# An antibody Fv against a pyridoxamine 5'-phosphate oxidase family protein

The binder covers a surface of helices and loops, where hydrophobic side chains lie among charged and polar ones. The target is a pyridoxamine 5'-phosphate oxidase family protein from Dehalogenimonas etheniformans, possibly a single domain of it. All structures and binding outcomes here are computed estimates, and none has been measured.

Target: MVLRTSKGVAAVRNIIINQLFAVLTTTNANQPHCNLIAFVITDNLKTIVFATIRNTQKYINLVQNPLVSLLIDNRTNQPSDISNASAVTVFGLASEVSDEKARYADQLIQRYPRLAEFIKQADTAIVTISISHYLLSDFHNTKRIKVK

Starting Fv: VH: EVKLHQSGAELVNPGASVKISCKAPGYTSNQYTMEWVKQRPGHGLEWIGEILLVPGITNYNEKFKDKATFTADTSSNTAYMQLSSLTSDDSAVYYCAKGVFRYWGQGTTVTVSS VL: DIELTQSPSSMYASLGERVTITCKASQDIKYYFNWFQQKPGKSPKTLIYHNDDLGDGVPSRFSGSGSGQDYSLIISSLEFEDMGIYYCLQSRNYPFTFGGGTKLELK

This is the structural model for those sequences.
């Protein structure tokens, strides 16, 4: 089901912008791999930016297969999550930035000042995810959302 | 060059509260941390704390935790600092700064009448 | 809290002179180190951020260096407009702290 309402897009935005970290999923052949990333998202909800050391499993995986997903949720680790928690799954294509690397790095540093040393290392890649669509879900329902 | 614009000077009575605004240009992203700094003659510069505008996460210098409260209006790209229970020790110039102290506001002078 | 000890507290220098201001931290800072200039009645202006990155519009005669606990701001050839007070700042550990300042005056 594809939901294109402004309410669906607003719900996706609210969950994403209110979380500091996302779970990135990459694959090595048929083996999924998950890890946390710090990220920024563009205002139009079409691009996510993150940084990674090139000598990591997530980087090796995304170079071999650029199809990635992210999970971002609003759980509080309380029983009320059963009724109130929602998650956003992001689907897209990962690509290492070659142009404008400094601009993207600066955006990440502005949000995560304490990661400046990590982000500025020579062996750190800046990666964009070009987003194809979202799934907005809770324990009862799932809705597909595509941002035009 | 990012220019931060702060609200104007304040002359206030002891025990009152004041709210200082700091606006970043509308063309800049709101996904950043705003820092707040106090400067008094003879006391140097003191870090009050910071707010990550989205999602509004705050971190306060323990010295100012009961004095300052940070909020933000992300749609207008504006951070706020409220100072409560003002005393003469709160008379100072207050600055905002962005980009890990790369860009500074022009300052807001607060004078608490004696 | 990390203490920053700035030296000298004040100095006189001549136009064209190489000026060095130092800042010693009570522990290792690395990239989380800034230098600011403040002129009378004005807001601070960032000269150097992230230890050695030059601020926007800052002349190339300014440079930052250092590692571990010892950091320096260098003005390669002093100009009249460089008069003012200089501060260091660490943003490595909370709470962020400033040096006491160095007042630079023309000889």
């Amino acid at each position: 089901m594809v939901l294109r309402t402004s309410k669906g897009v607003a719900a996706v935005r609210n969950i994403i912008i209110n979380q500091l970290f996302a779970v990135l999923t990459t694959t090595n052949a048929n083996q999924p791999h998950c890890n946390l990333i710090a990220f920024v998202i563009t205002d139009n909800l079409k691009t996510i930016v993150f940084a990674t050391i090139r000598n990591t499993q997530k980087y090796i995986n995304l170079v071999q297969n650029p199809l990635v997903s992210l999970l971002i949720d609003n759980r509080t680790n309380q029983p009320s999550d059963i009724s109130n928690a929602s998650a956003v799954t992001v689907f897209g294509l990962a690509s290492e930035v070659s142009d404008e690397k400094a601009r993207y790095a600066d955006q990440l540093i502005q949000r995560y000042p304490r990661l400046a040393e990590f982000i500025k290392q020579a062996d750190t890649a800046i990666v964009t995810i070009s987003i194809s669509h979202y799934l907005l879900s809770d324990f009862h329902n799932t809705k597909r959302i595509k941002v035009k | 060059e990012v220019k931060l614009h702060q609200s104007g000077a304040e002359l206030v009575n002891p025990g009152a509260s004041v709210k200082i605004s700091c606006k970043a240009p509308g063309y800049t992203s709101n996904q950043y941390t705003m820092e707040w700094v106090k400067q008094r003659p003879g006391h140097g510069l003191e870090w009050i704390g910071e707010i990550l505008l989205v999602p509004g996460i705050t971190n306060y210098n323990e010295k100012f935790k009961d004095k300052a409260t940070f909020t933000a209006d992300t749609s207008s790209n504006t951070a706020y600092m409220q100072l409560s229970s003002l005393t003469s020790d709160d008379s100072a110039v207050y600055y905002c700064a962005k980009g890990v102290f790369r860009y500074w506001g022009q300052g807001t002078t607060v004078t608490v009448s004696s | 809290d990390i203490e920053l000890t700035q030296s000298p507290s004040s100095m006189y220098a001549s136009l064209g002179e190489r000026v060095t201001i130092t800042c010693k931290a009570s522990q290792d800072i690395k990239y989380y180190f800034n230098w600011f200039q403040q002129k009378p009645g004005k807001s601070p202006k960032t000269l150097i951020y992230h230890n050695d990155d030059l601020g926007d519009g800052v002349p190339s005669r300014f440079s930052g260096s250092g590692s571990g606990q010892d950091y320096s701001l260098i003005i390669s050839s002093l100009e009249f407009e460089d008069m003012g007070i200089y501060y260091c700042l660490q943003s490595r550990n909370y709470p962020f702290t400033f040096g006491g300042g160095t007042k630079l005056e023309l000889k």

Numbering is sequential along each chain. HC and LC mark the antibody's heavy and light chains, and residues without either label belong to the target. Each design is compared with the baseline, the best design so far.

## Design 1

Q: What does HC T33E + HC L52D + HC V100F + LC R92E do to the starting Fv?

A: Predicted binding is weaker. In the baseline, HC T33 and LC R92 hydrogen-bond through their backbones to Q110 and R114, while HC L52 rests on R111 and HC V100 on P113. The variant cannot be placed reliably. Acids might seem to suit the arginines, but burying charge is costly, and phenylalanine may crowd P113.

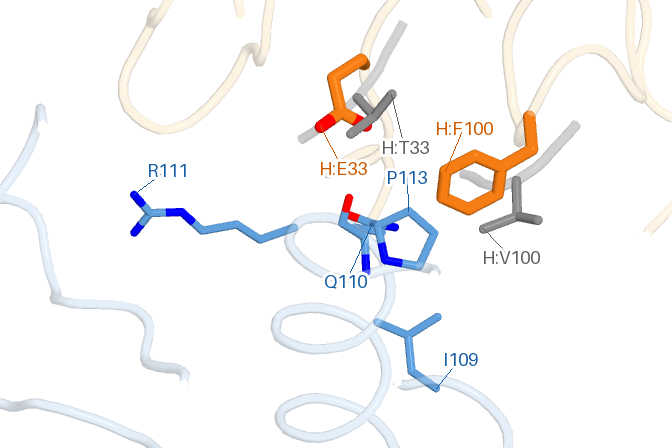
HC T33E + HC V100F near Q110, R111 and P113, with old side chains gray, new ones orange and target residues blue. Here and below, any dashes link polar atoms that lie close in one sampled model; the text goes by what most predictions agree on, which may be fewer bonds.

## Design 2

Q: How does the more conservative HC Y32F + HC L52V fare?

A: It also weakens predicted binding. HC Y32 lies against Q110 and HC L52 against R111. Losing a hydroxyl and shortening a side chain could loosen that fit, but the new pose is too uncertain to tell.

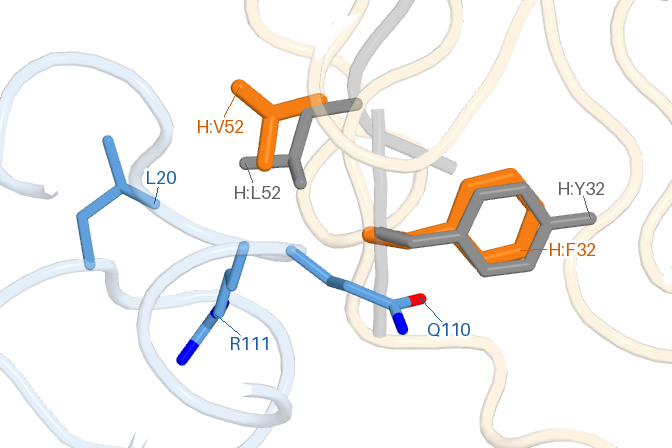
HC Y32F + HC L52V beside L20, Q110 and R111.

## Design 3

Q: What about LC K30S + LC Y32F, both in CDR-L1?

A: Weaker binding is predicted, with no dependable pose. LC K30 forms a salt bridge with E117, and LC Y32 hydrogen-bonds to the backbone of R114 and E117. Serine lacks the charge and phenylalanine the hydroxyl, so either loss could matter.

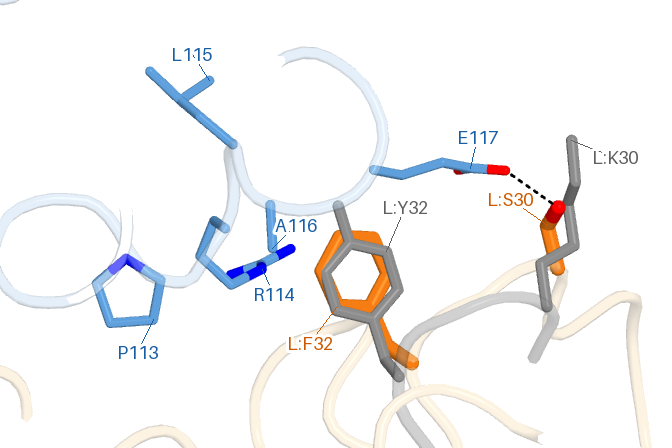
LC K30S + LC Y32F beside R114, A116 and E117.

## Design 4

Q: What happens with HC V54A alone, in CDR-H2?

A: Predicted binding is stronger, and this becomes the baseline. Alanine packs on I17 just as valine does. The smaller side chain may let the loop settle more comfortably, though the contacts do not show why it helps.

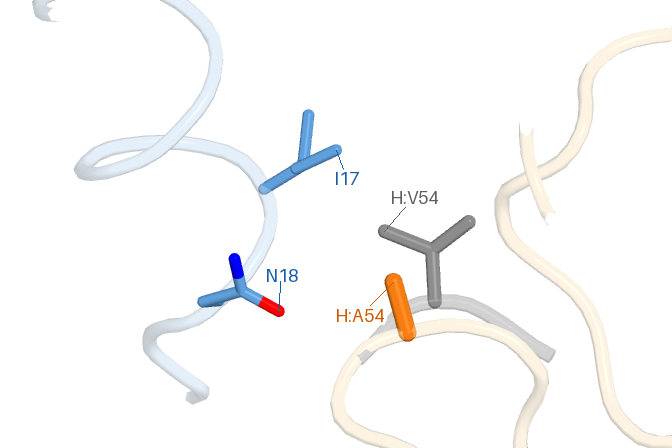
HC V54A beside I17 and N18.

## Design 5

Q: How does HC T28S + HC Y32F + LC Y31D + LC D53G compare?

A: Predicted binding is much weaker, and the pose is unresolved. In the baseline, LC Y31 lies across A116, E117 and K120 and hydrogen-bonds to K120, which also pairs with LC D53. Glycine removes that salt bridge, and the new aspartate may repel E117. HC Y32 also loses its hydroxyl, while HC T28 has no steady contact to lose.

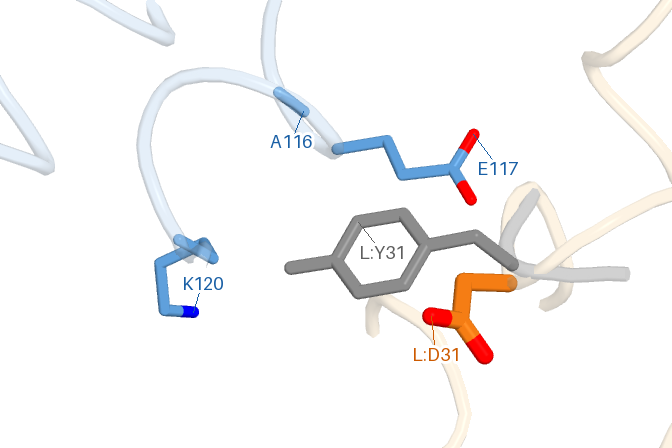
LC Y31D laid onto the earlier design's pose, near A116, E117 and K120.

## Design 6

Q: Where does HC I57E + LC Y31W leave us?

A: With far weaker predicted binding and no trustworthy placement. HC I57 meets L20 in the baseline, a hydrophobic partner poorly suited to glutamate. Tryptophan keeps LC position 31 aromatic, but is bulkier and may not reproduce the hydrogen bond to K120.

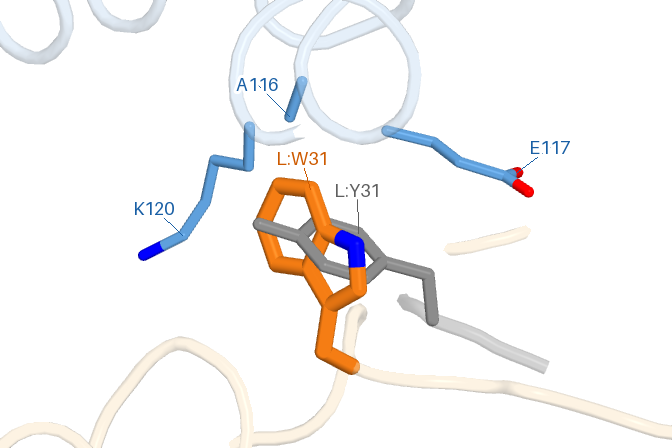
LC Y31W beside A116, E117 and K120.

## Design 7

Q: And LC Y31K by itself?

A: This substitution makes predicted binding weaker. Lysine could pair with E117, but it gives up the ring's packing and brings positive charge near K120. That reading is tentative, since the model finds no convincing pose.

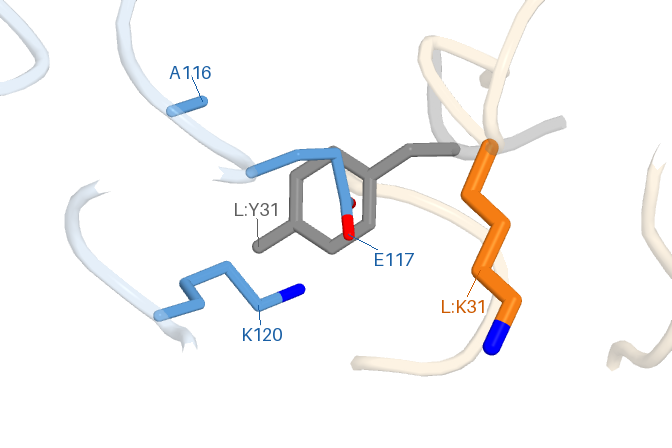
LC Y31K beside A116, E117 and K120.

## Design 8

Q: What follows from HC V100T + LC Y31K + LC Y32F + LC D53N?

A: Binding is predicted to be much weaker, and the arrangement is unclear. LC Y31K is already unfavorable alone. The other substitutions put a polar group by P113, remove the LC Y32 hydroxyl and neutralize the partner of K120, any of which may add to the loss.

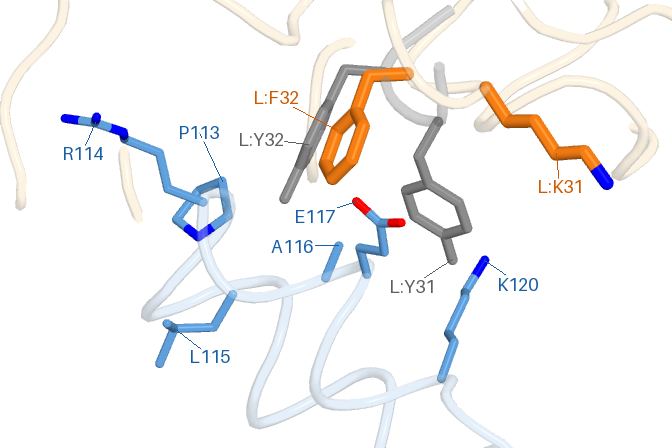
LC Y31K + LC Y32F near R114, A116, E117 and K120.

## Design 9

Q: What is the effect of HC N30S + HC T33V in CDR-H1?

A: Predicted binding is much stronger, and both substitutions join the baseline. HC position 30 has no steady contact before or after. HC V33 keeps the backbone hydrogen bond to Q110 and the packing on P113, whose nonpolar ring may prefer a methyl to a hydroxyl. Meanwhile LC Y31 lets go of K120, and LC H50 of I109. These contacts do not explain the gain, and neither substitution can be credited alone.

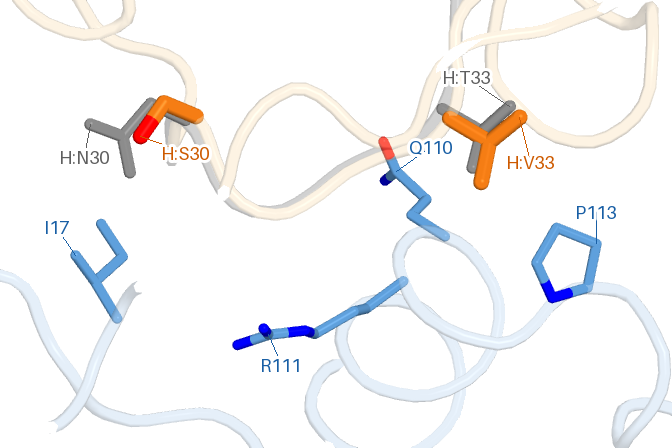
HC N30S + HC T33V near I17, Q110, R111 and P113.

## Design 10

Q: How does the Fv respond to HC L52K + HC I57D + LC Y32L + LC Y94W?

A: Its predicted binding becomes far weaker. HC K52 reaches L20 and hydrogen-bonds to the R111 backbone, but HC D57 only grazes L20. LC L32 rests on A116, without tyrosine's hydrogen bonds to the backbone of R114, A116 and E117. LC W94 stays on R114. The lost bonds and the charges beside L20 are plausible causes.

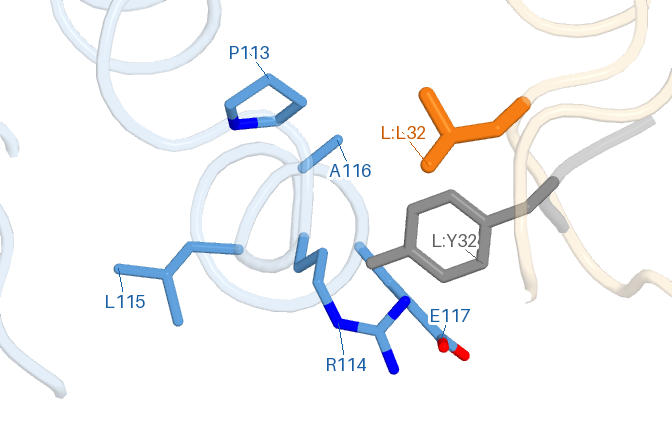
LC Y32L beside R114, A116 and E117.

## Design 11

Q: Does LC R92L, in CDR-L3, make a difference?

A: Predicted binding is about the same, so the baseline stays. The hydrogen bond to R114 comes from this residue's backbone, which leucine supplies equally well. Elsewhere, HC V100 loses contact with P113.

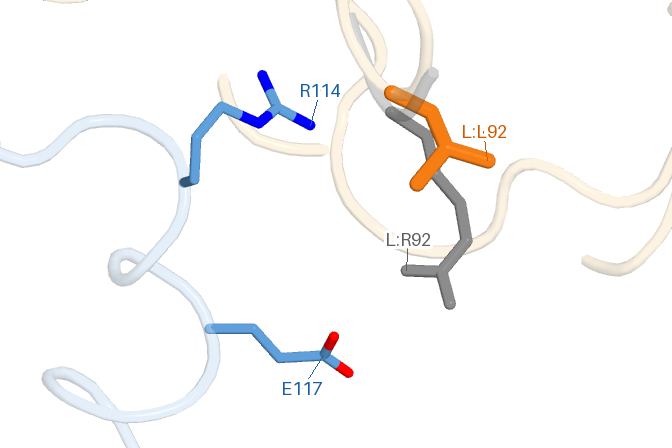
LC R92L near R114 and E117.

## Design 12

Q: What does HC L53M bring to CDR-H2?

A: Little change in predicted binding, and it is not kept. Neither side chain steadily touches the target, although neighboring HC L52 slips off R111.

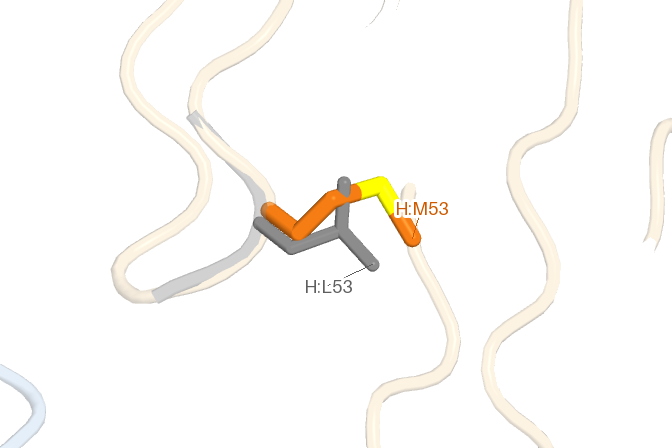
HC L53M, with no target residue close enough to draw.

## Design 13

Q: What if LC Y94W is made alone?

A: Predicted binding holds roughly level, and the baseline stands. Either ring packs on R114, and added contacts, LC Y32 with A116 and a salt bridge from LC R92 to E117, bring no clear benefit. The loss in design 10 therefore probably comes from its other substitutions.

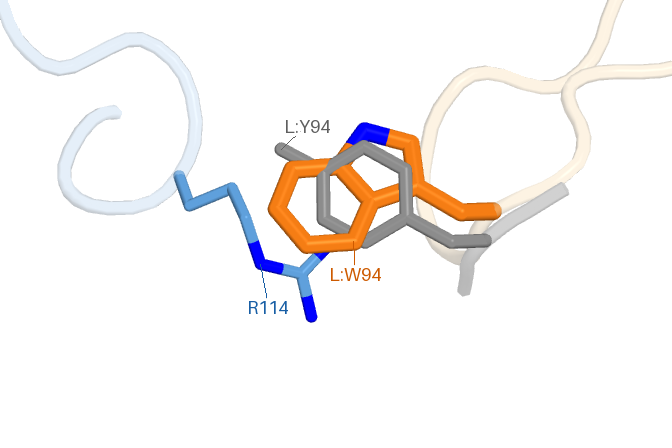
LC Y94W beside R114.

## Design 14

Q: What comes of HC V33P + LC Y31G + LC D53N + LC R92L?

A: Stronger binding is predicted, and all four enter the baseline. Proline has no backbone NH to donate, and HC P33 loses the bond to Q110 and the packing on P113. LC G31 leaves A116 and E117, LC L92 leaves R114, and LC position 53 still only brushes K120.

The pose shifts. HC Y27 now packs on R13 and hydrogen-bonds through its backbone to R13 and D43, while CDR-H2 gives up contacts with L20 and R111. The new seating may explain the gain, but no single substitution can claim it.

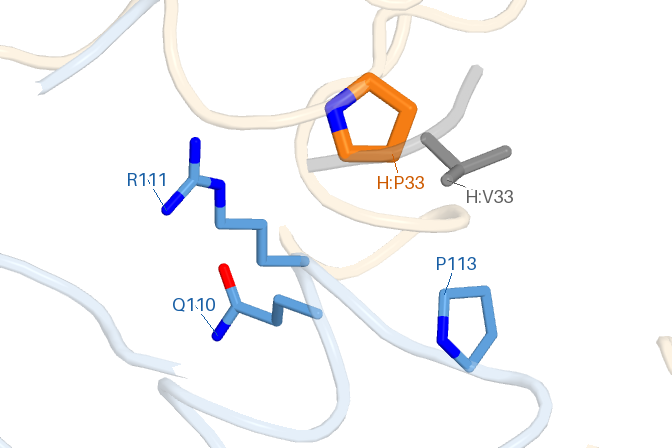
HC V33P near Q110, R111 and P113.

## Design 15

Q: How does HC G26R + HC Q31W + HC V100Y + LC Y32I turn out?

A: Predicted binding is much weaker, with no reliable pose. HC Q31 fits among I17, V40 and R111 and hydrogen-bonds to the I41 backbone, a site where tryptophan may be too large. Bulk also grows near D43 and P113, and LC Y32 loses the ring that rests on A116.

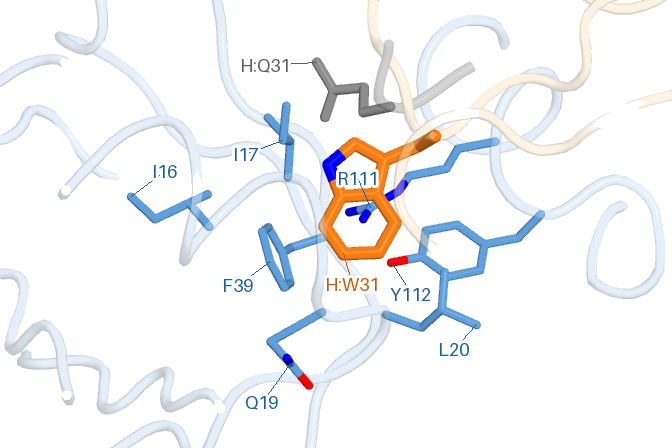
HC Q31W laid onto the earlier design's pose, near I17, L20 and R111.

## Design 16

Q: What about HC G26L + LC K30N + LC Y32T + LC Y49S?

A: Far weaker binding is predicted, and the placement is uncertain. HC G26 and LC K30 scarcely reach D43 and E117, but LC Y32 packs on A116 and framework LC Y49 on D106. Shrinking both tyrosines may strip useful surface, and leucine may constrain the loop more than glycine does.

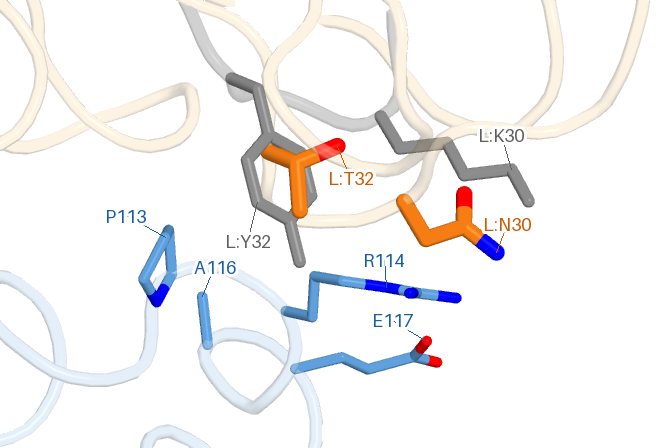
LC K30N + LC Y32T near R114, A116 and E117.

## What this target wants

Design 14 is the best overall, with a confidently modelled interface and much stronger predicted binding than the start. It carries HC N30S + HC T33P + HC V54A + LC Y31G + LC D53N + LC R92L.

Final Fv: VH: EVKLHQSGAELVNPGASVKISCKAPGYTSSQYPMEWVKQRPGHGLEWIGEILLAPGITNYNEKFKDKATFTADTSSNTAYMQLSSLTSDDSAVYYCAKGVFRYWGQGTTVTVSS VL: DIELTQSPSSMYASLGERVTITCKASQDIKGYFNWFQQKPGKSPKTLIYHNDNLGDGVPSRFSGSGSGQDYSLIISSLEFEDMGIYYCLQSLNYPFTFGGGTKLELK

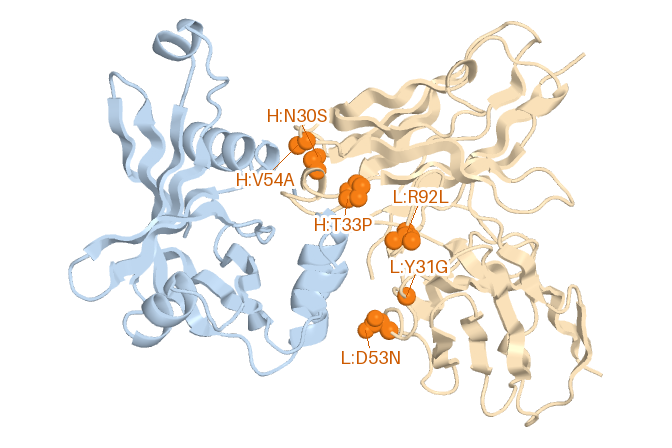
The final complex, with the target pale blue, the binder pale orange and side chains that differ from the start as orange spheres.

The predictions favor an interface led by CDR-H1. Aromatic HC Y27 lies against T5, R13, D43 and L45, and HC Y32 against V40, Q110 and R111. Polar HC T28 and HC Q31 hydrogen-bond to the I41 backbone, while framework HC T74 and HC N77 bond to R13.

Around this core, the models favor small HC A54 against I17 and N18, the only substitution that helps when made alone. They retain compact, nonpolar HC V100 on P113, positive HC R102 paired with D106, and the rings of LC Y32, LC Y49 and LC H50 on A116, D106 and K120.

The predictions argue against charge beside L20, bulk at HC positions 31 and 100, and replacing LC Y32, although each is seen only in combination with other substitutions.